Reshaping a minibinder for a Burkholderiaceae cupin

The target, a cupin from Burkholderiaceae: MHENEDGNETVDVNTYTSGDKAFQTGVFKSGPVREEIRSAPGYPYTELLVFLSGGAKFTSSDGNVVDAGPGDAVTLPKGWTGVFESSGYTKLYAVYDPEAPLHIGQ

The starting binder, an 87-residue minibinder: SNLGENIDFEEEMKYLENITDIEEARKYLKELIKAIEKRFDTDSPVVKAVIAMAEQVLKQNDLNKIKGFAEILLDFLQFGADSLKKQ

This is the structural model for those sequences.
């Protein structure tokens, strides 16, 4: 069990890691959270998020808003900037970064 | 522990937190999978993926992974999207 920037306890279970560690899948649980993701470097990898419970609001820096709820899927590209906020969620995830595969399952 | 029709989420979380034996954790995760299969649409690709991932975790000798996945399945059982449940 880990804590995020807001001090919430999180659960991250990695279920697959490719041989080059560039592609990974898992499941993740978070409590309420708000993260502002800024340029240099922006979001650290490309991620497919499938919300199993709860959801999240993604407000991109260009003003585009995606409000994903239970059962919805979102693809967040590497380098994305904006605000991620949620009242709590669980997700199935797949992440991809062939250049810097050091941190997985956020 | 009781994963029947009237699940006490807080009591189940306390039970899970106190598991220290890996075979007890595996047994509990198996019970969670069965409960998911009873309540959720097993023809849904998302539900199929969750069950398949749980079955992969069952094979591992990693108590923390098994307990972590169990916590997520318990959350899913209690709060999972209605669109994924059986009609």
């Amino acid at each position: 069990m880990h804590e995020n920037e807001d001090g919430n306890e999180t659960v991250d279970v990695n279920t697959y890691t490719s041989g080059d560690k560039a592609f990974q899948t898992g499941v993740f649980k978070s409590g309420p959270v708000r993260e502002e993701i800024r340029s240099a470097p922006g979001y650290p990898y490309t991620e497919l998020l499938v919300f199993l419970s709860g959801g999240a609001k993604f407000t991109s820096s260009d003003g585009n808003v995606v409000d994903a709820g239970p059962g919805d899927a979102v693809t967040l590209p590497k380098g994305w900037t904006g605000v991620f906020e949620s009242s709590g969620y669980t997700k199935l995830y797949a992440v991809y970064d062939p250049e810097a595969p050091l941190h997985i399952g956020q | 522990s009781n994963l029947g029709e009237n699940i006490d989420f807080e009591e189940e979380m306390k039970y899970l937190e106190n598991i220290t034996d890996i075979e007890e954790a595996r047994k509990y995760l198996k019970e969670l999978i069965k409960a998911i299969e009873k309540r959720f649409d097993t023809d849904s690709p998302v539900v199929k993926a969750v069950i398949a991932m749980a079955e992969q975790v069952l094979k591992q000798n990693d108590l923390n992974k098994i307990k972590g996945f169990a916590e997520i399945l318990l959350d899913f059982l209690q709060f999972g999207a209605d669109s994924l449940k059986k009609q």

The site lay almost entirely on the target's strands. Hydrophobic V11, V13, V27, V50, L52 and L92 sat among polar N14, T15, S53 and T90 and the positively charged K29, with P70 in a loop. The binder met this surface with helices 3 and 4 and the loop after them.

Every structure here, and every gain, loss or tie, was a computational estimate, never a measurement. Each trial added swaps to the best design so far, called the baseline.

Trial 1. The first swaps were D75N and A81E. On binder helix 4, D75 had formed a salt bridge with target K29 and a hydrogen bond with S53. In the loop, A81 had touched target P70 and made a backbone hydrogen bond with L52. Predicted affinity fell sharply relative to the baseline. N75 kept the S53 bond but lacked the charge for a salt bridge, and E81 lost the backbone bond. Either loss could have mattered.

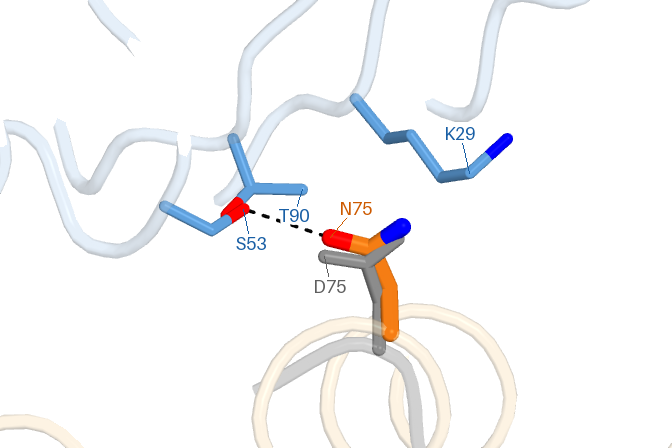
D75N beside target K29, S53 and T90, with the old side chain gray, the new one orange and target residues blue. Here and below, any dashes link polar atoms that lie close in one sampled model; the discussion ignores those that don't recur across predictions.

Trial 2. K65L and I72L both changed helix 4. K65 had touched target V13 and hydrogen-bonded to the N14 backbone, while I72 had rested against V11, V27, F28 and K29. The variant's computed affinity dropped steeply. Leucine could not make the N14 bond, L72 traded F28 for V13, and binder E71 lost its salt bridge to K29. Polar anchoring and fit may both have suffered.

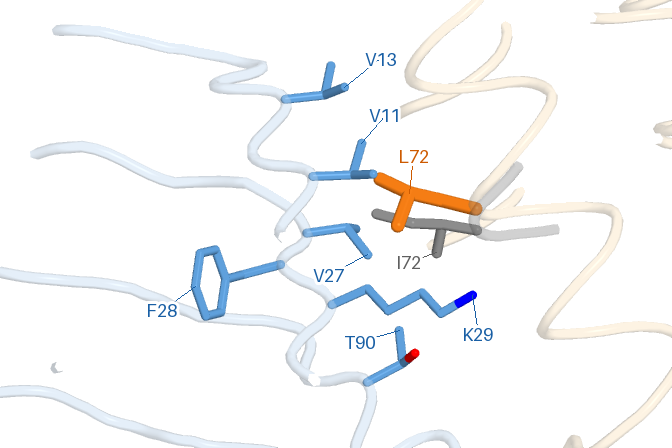
I72L among target V11, V13, V27, F28, K29 and T90.

Trial 3. E71W and F79W put tryptophans on helix 4, where E71 had paired with target K29 and F79 had grazed L52 and S53. The variant was predicted to bind less tightly than the baseline. Both rings only skimmed the target, the E71 salt bridge disappeared, and binder I72 slipped off K29. The added bulk apparently brought little useful packing.

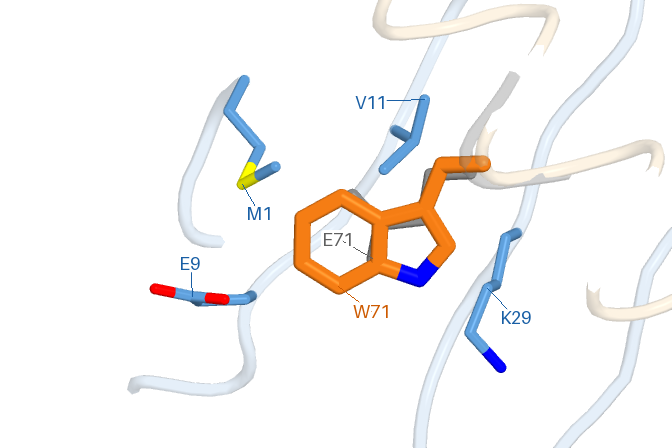
E71W near target M1, E9, V11 and K29.

Trial 4. E71D shortened the binder acid that paired with target K29. Modelled affinity stayed about level with the baseline. D71 kept that salt bridge while binder D75 lost its own, suggesting that one acidic partner for the lysine could suffice.

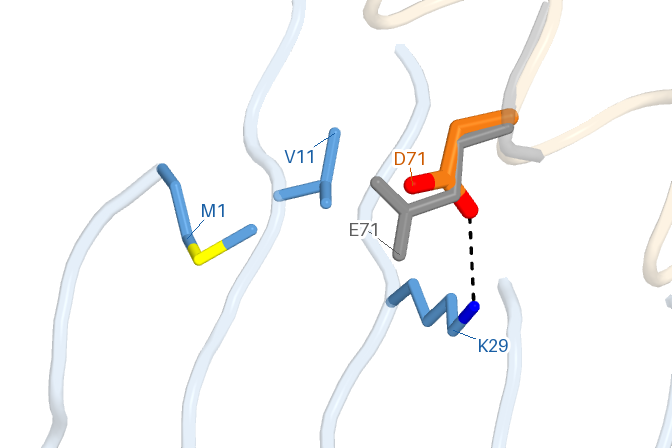
E71D with target M1, V11 and K29.

Trial 5. G68V came with D75N. On helix 4, G68 had just brushed target V11 and V13, and D75 had bonded with K29 and S53. The variant's predicted affinity was far lower. No reliable binding arrangement emerged, so its contacts could not be read. Valine may have crowded a close approach, but the lost charge was also a suspect.

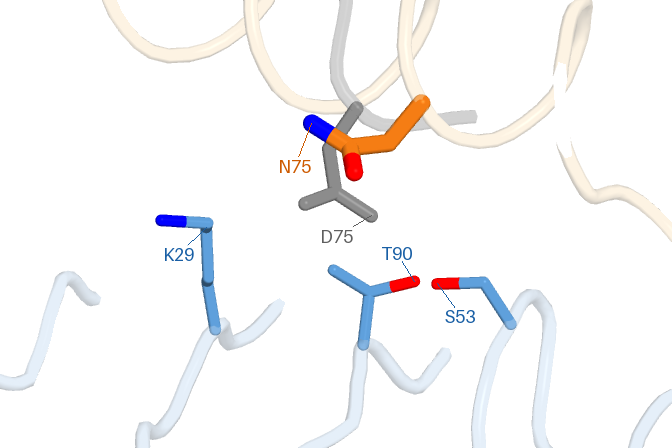
D75N near target K29, S53 and T90.

Trial 6. E71Q and D75N turned both binder acids facing target K29 into neutral amides. The variant was expected to bind much more weakly than the baseline. Q71 moved against target V11, and N75 hydrogen-bonded to S53 and T90, but neither could form a salt bridge. Hydrogen bonds seemed a poor substitute for charge pairing.

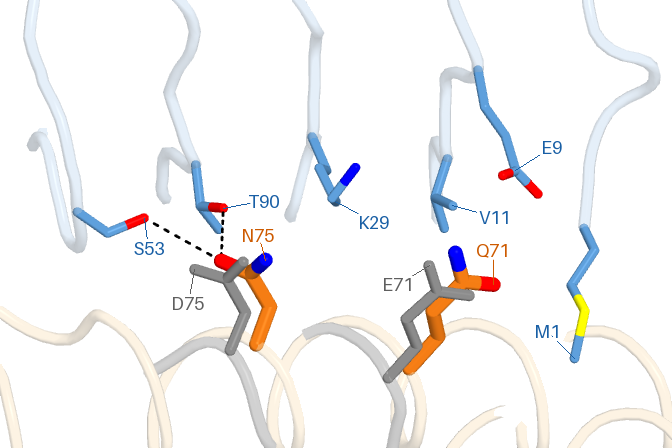
D75N and E71Q with target M1, E9, V11, K29, S53 and T90.

Trial 7. M13Y changed a helix 1 residue that had grazed target K29, and I72F changed the isoleucine seated against V11, V27, F28 and K29. Computed affinity declined from the baseline. Y13 made no lasting contact. F72 kept V27 but otherwise shifted to L52 and T90, while binder E71 lost its salt bridge and D75 its S53 bond. The ring may have disturbed its polar neighbours.

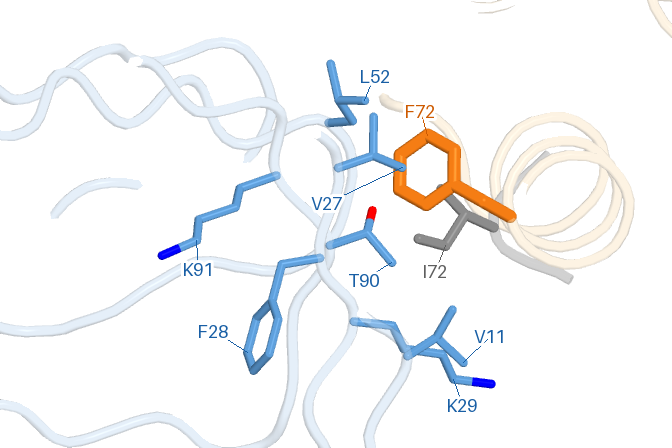
I72F among target V11, V27, F28, K29, L52, T90 and K91.

Trial 8. M53Q was paired with E71W. From helix 3, M53 had stretched across target T15, T25, G26, V27 and L92, and E71 had paired with K29. The variant's modelled affinity fell a long way. Q53 hydrogen-bonded to T15 but left the rest of that patch, and W71 touched target M1, V11 and K29 without a salt bridge. A polar amide probably covered the patch poorly, though the tryptophan may have shared the blame.

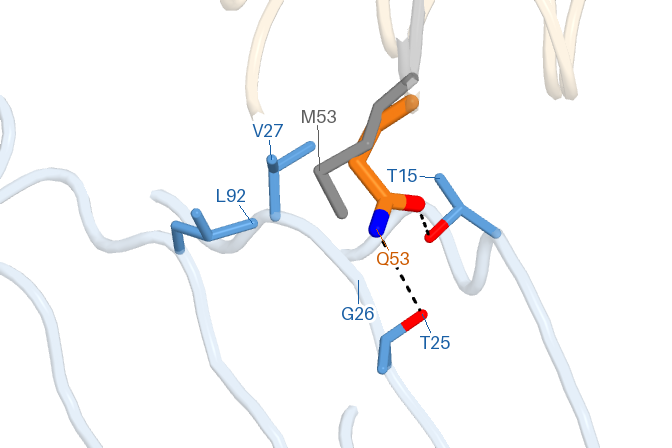
M53Q facing target T15, T25, G26, V27 and L92.

Trial 9. F79I replaced the helix 4 ring that had lightly touched target L52 and S53. The variant was predicted to bind about as well as the baseline. I79 settled against S53, and binder D75 eased away from T90. This peripheral position evidently did not need an aromatic side chain.

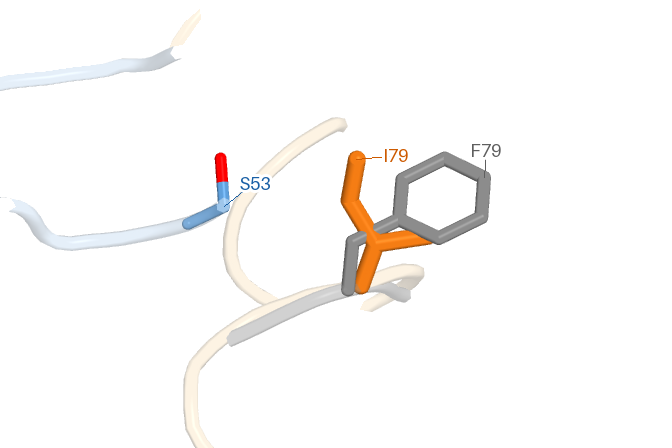
F79I beside target S53.

Trial 10. V57Y and K65Y introduced tyrosines on helices 3 and 4. V57 had brushed target V13 and T15, and K65 had touched V13 and bonded to the N14 backbone. Predicted affinity dropped far below the baseline. The complex could not be modelled with confidence. Two large rings may have been too much for this corner of the site.

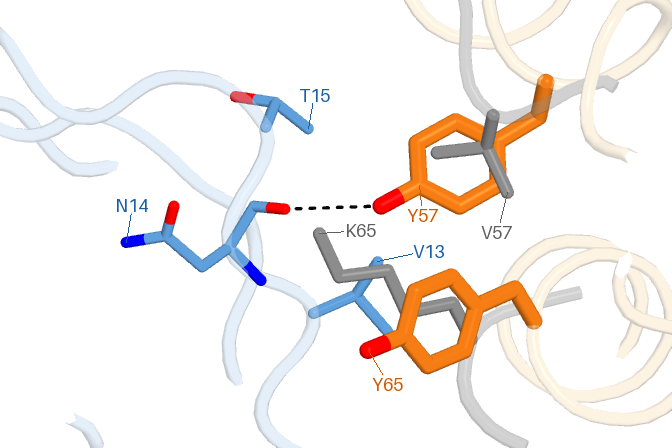
V57Y and K65Y near target V13, N14 and T15.

Trial 11. V46F enlarged the helix 3 valine that had leaned on the target's V50. The variant's computed affinity decreased greatly. F46 touched the same residue without gaining partners, and binder I72 lost contact with K29. The ring may have been too bulky to let the helices sit properly, though the contacts hardly explained so large a drop.

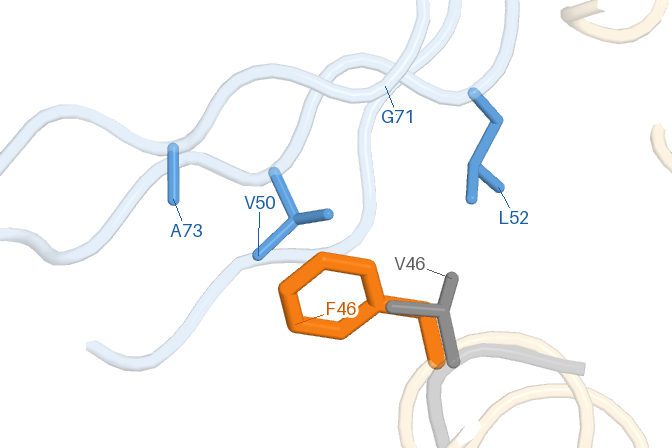
V46F with target V50, L52, G71 and A73.

Trial 12. I72T placed a smaller, polar side chain where isoleucine had met target V11, V27, F28 and K29. The variant was expected to bind more weakly than the baseline. T72 reached only V27 and T90. Threonine branches as isoleucine does, so the likely cost was lost reach and hydrophobic surface.

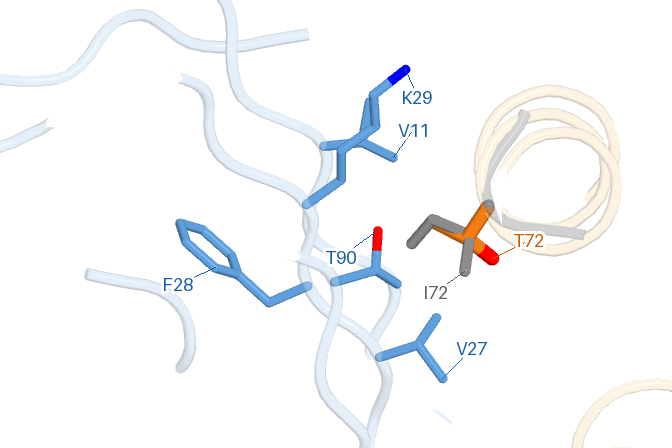
I72T among target V11, V27, F28, K29 and T90.

Trial 13. K65L was combined with F69H. K65 had bonded to the target's N14 backbone, and F69, also on helix 4, had covered V13, T15 and V27. Modelled affinity sank well below the baseline. There was no dependable docking to inspect. Losing the lysine's hydrogen bond and putting a polar ring over the valines were both plausible causes.

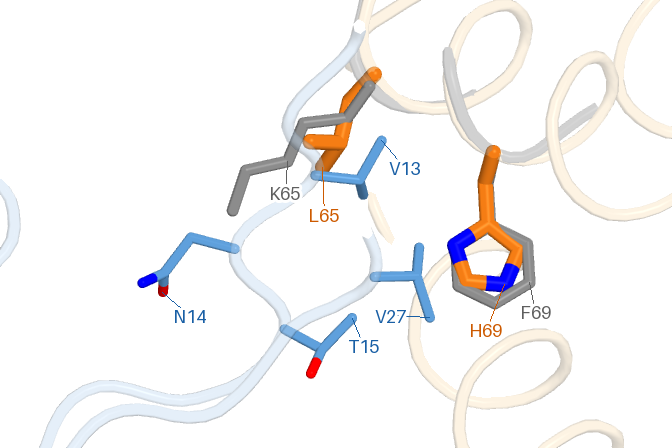
F69H and K65L with target V13, N14, T15 and V27.

Trial 14. F69I and A81S changed the ring over target V13, T15 and V27 and the loop residue bonded to the L52 backbone. The variant's predicted affinity fell heavily. I69 no longer reached T15, binder M53 came off V27, and S81 lost the backbone bond. Thinner packing, a displaced loop or both could have been responsible.

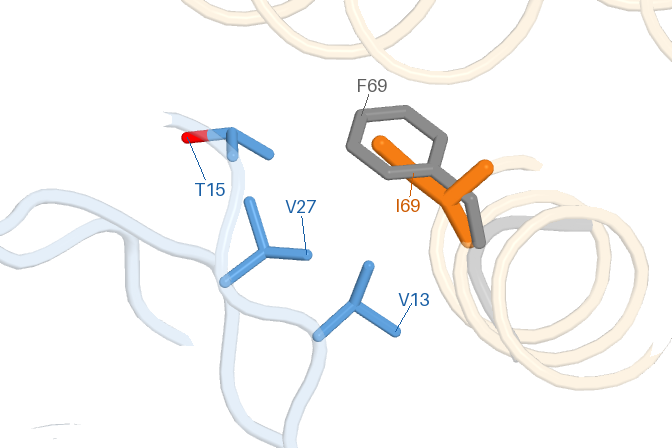
F69I facing target V13, T15 and V27.

Trial 15. V50L lengthened the binder's own V50, on helix 3, which had touched target L52. The variant was predicted to bind more tightly than the baseline. L50 had the same partner, so the contacts did not explain the gain, though an extra carbon may have filled the hydrophobic space more snugly. This design became the baseline.

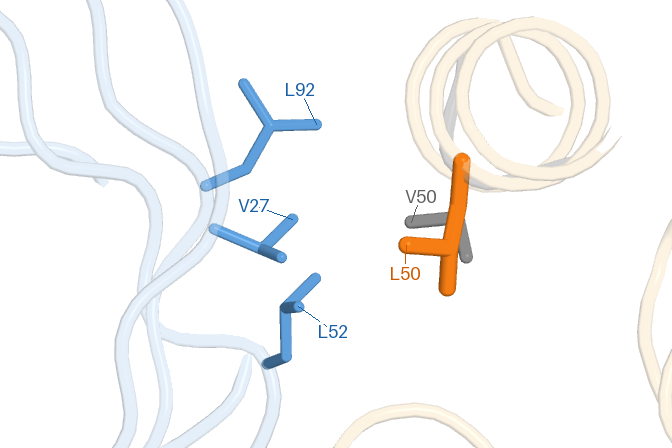
V50L near target V27, L52 and L92.

Trial 16. G68I and F69H altered neighbours on helix 4. G68 had skimmed target V11 and V13, and F69 had covered V13, T15 and V27. Computed affinity fell far short of the new baseline. No trustworthy placement of the binder was found. Crowding at 68 and added polarity at 69 were both possible reasons, and neither had been tested alone.

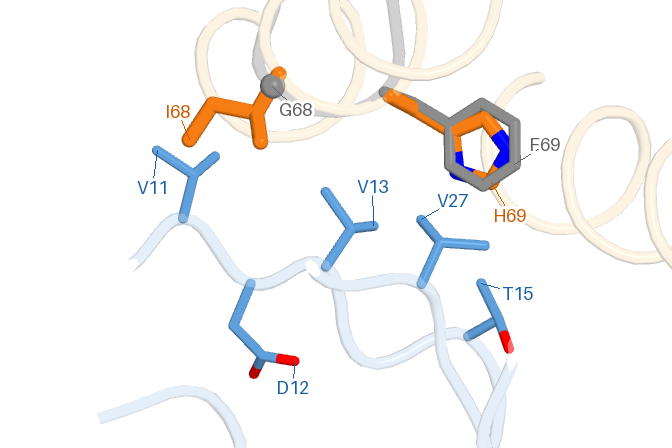
F69H and G68I with target V11, D12, V13, T15 and V27.

Trial 17. I36V trimmed a helix 2 residue with no lasting target contact, and E71I replaced an acid paired with target K29. The variant's modelled affinity rose. V36 stayed off the target, I71 lay against V11, and binder D75 added a hydrogen bond to T90 while keeping its salt bridge. With K29 still paired, hydrophobic contact at 71 may have been worth more than a second acid, although I36V could have contributed. Both swaps joined the baseline.

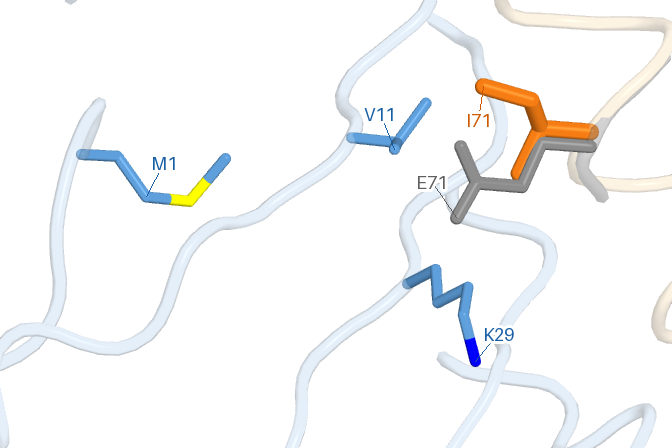
E71I beside target M1, V11 and K29.

Trial 18. I71T and F76Y each introduced a hydroxyl on helix 4, where I71 had touched target V11 and F76 had touched L52. The variant was expected to bind far less tightly than the baseline. T71 only grazed V11. Y76 stayed against L52, but binder L50 lost that contact and A81 lost its backbone bond. Added polarity probably suited these hydrophobic spots poorly, though the two effects could not be separated.

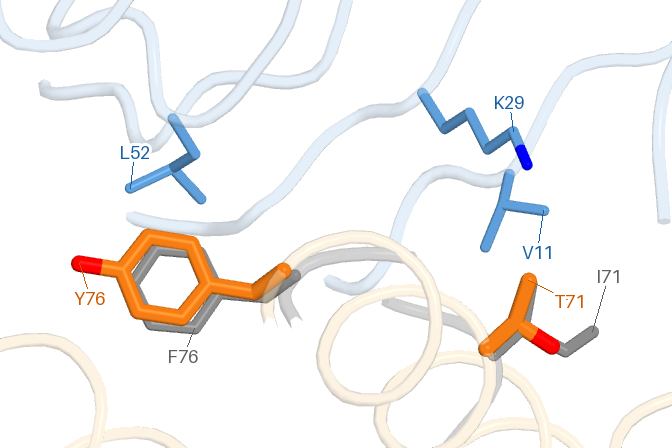
I71T and F76Y with target V11, K29 and L52.

Trial 19. M53Y replaced the methionine spanning target T15, T25, G26, V27 and L92, and G80Y replaced a loop glycine that had brushed L52 and S53. Predicted affinity dropped sharply from the baseline. Y53 gained a hydrogen bond to the target's Y93 backbone but left V27, and Y80 found no steady partner. Binder L50 moved from L52 to L92, and I71 lost V11. The rings may have shifted the binder out of its best fit.

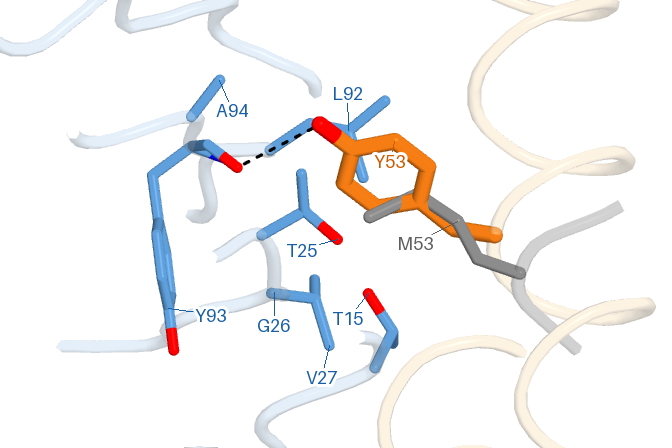
M53Y among target T15, T25, G26, V27, L92, Y93 and A94.

The best design overall came from trial 17 and carried I36V, V50L and E71I. It was predicted to bind far better than the start, with a confidently modelled interface.

Its sequence: SNLGENIDFEEEMKYLENITDIEEARKYLKELIKAVEKRFDTDSPVVKALIAMAEQVLKQNDLNKIKGFAIILLDFLQFGADSLKKQ

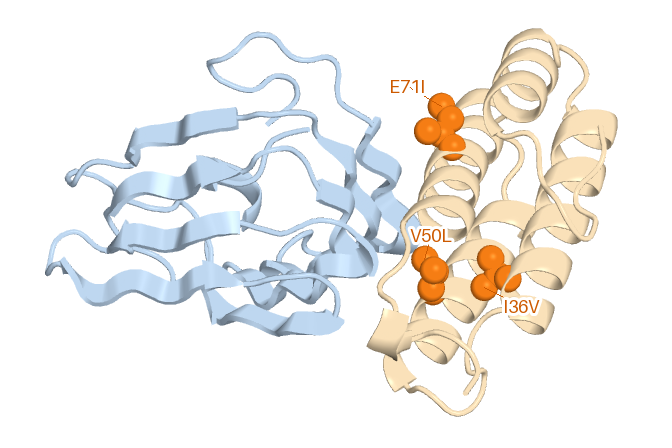
The whole final complex, with the target pale blue, the binder pale orange and side chains that differ from the start as orange spheres.

For this target, the predictions favored closely fitted hydrophobic side chains. On binder helix 3, that meant a small valine at 46 against target V50, leucine at 50 against L52, and flexible methionine at 53 across the patch from T15 to L92. On helix 4, it meant phenylalanine at 69 over target V13, T15 and V27, isoleucine at 71 against V11, isoleucine at 72 around V27, and phenylalanine at 76 against L52. Position 79 tolerated either phenylalanine or isoleucine.

The favored designs also kept an acidic partner for target K29, in the end binder D75, which bonded to S53 and T90 as well. They retained binder K65's hydrogen bond to the N14 backbone and A81's backbone bond with L52.

The predictions argued most directly against a bulky ring at binder position 46 and a small polar residue at 72. On the less certain evidence of paired swaps, they also disfavored neutralizing D75, enlarging G68, replacing K65 or A81, adding polarity at 53, 69 or 76, and crowding the interface with new aromatic rings.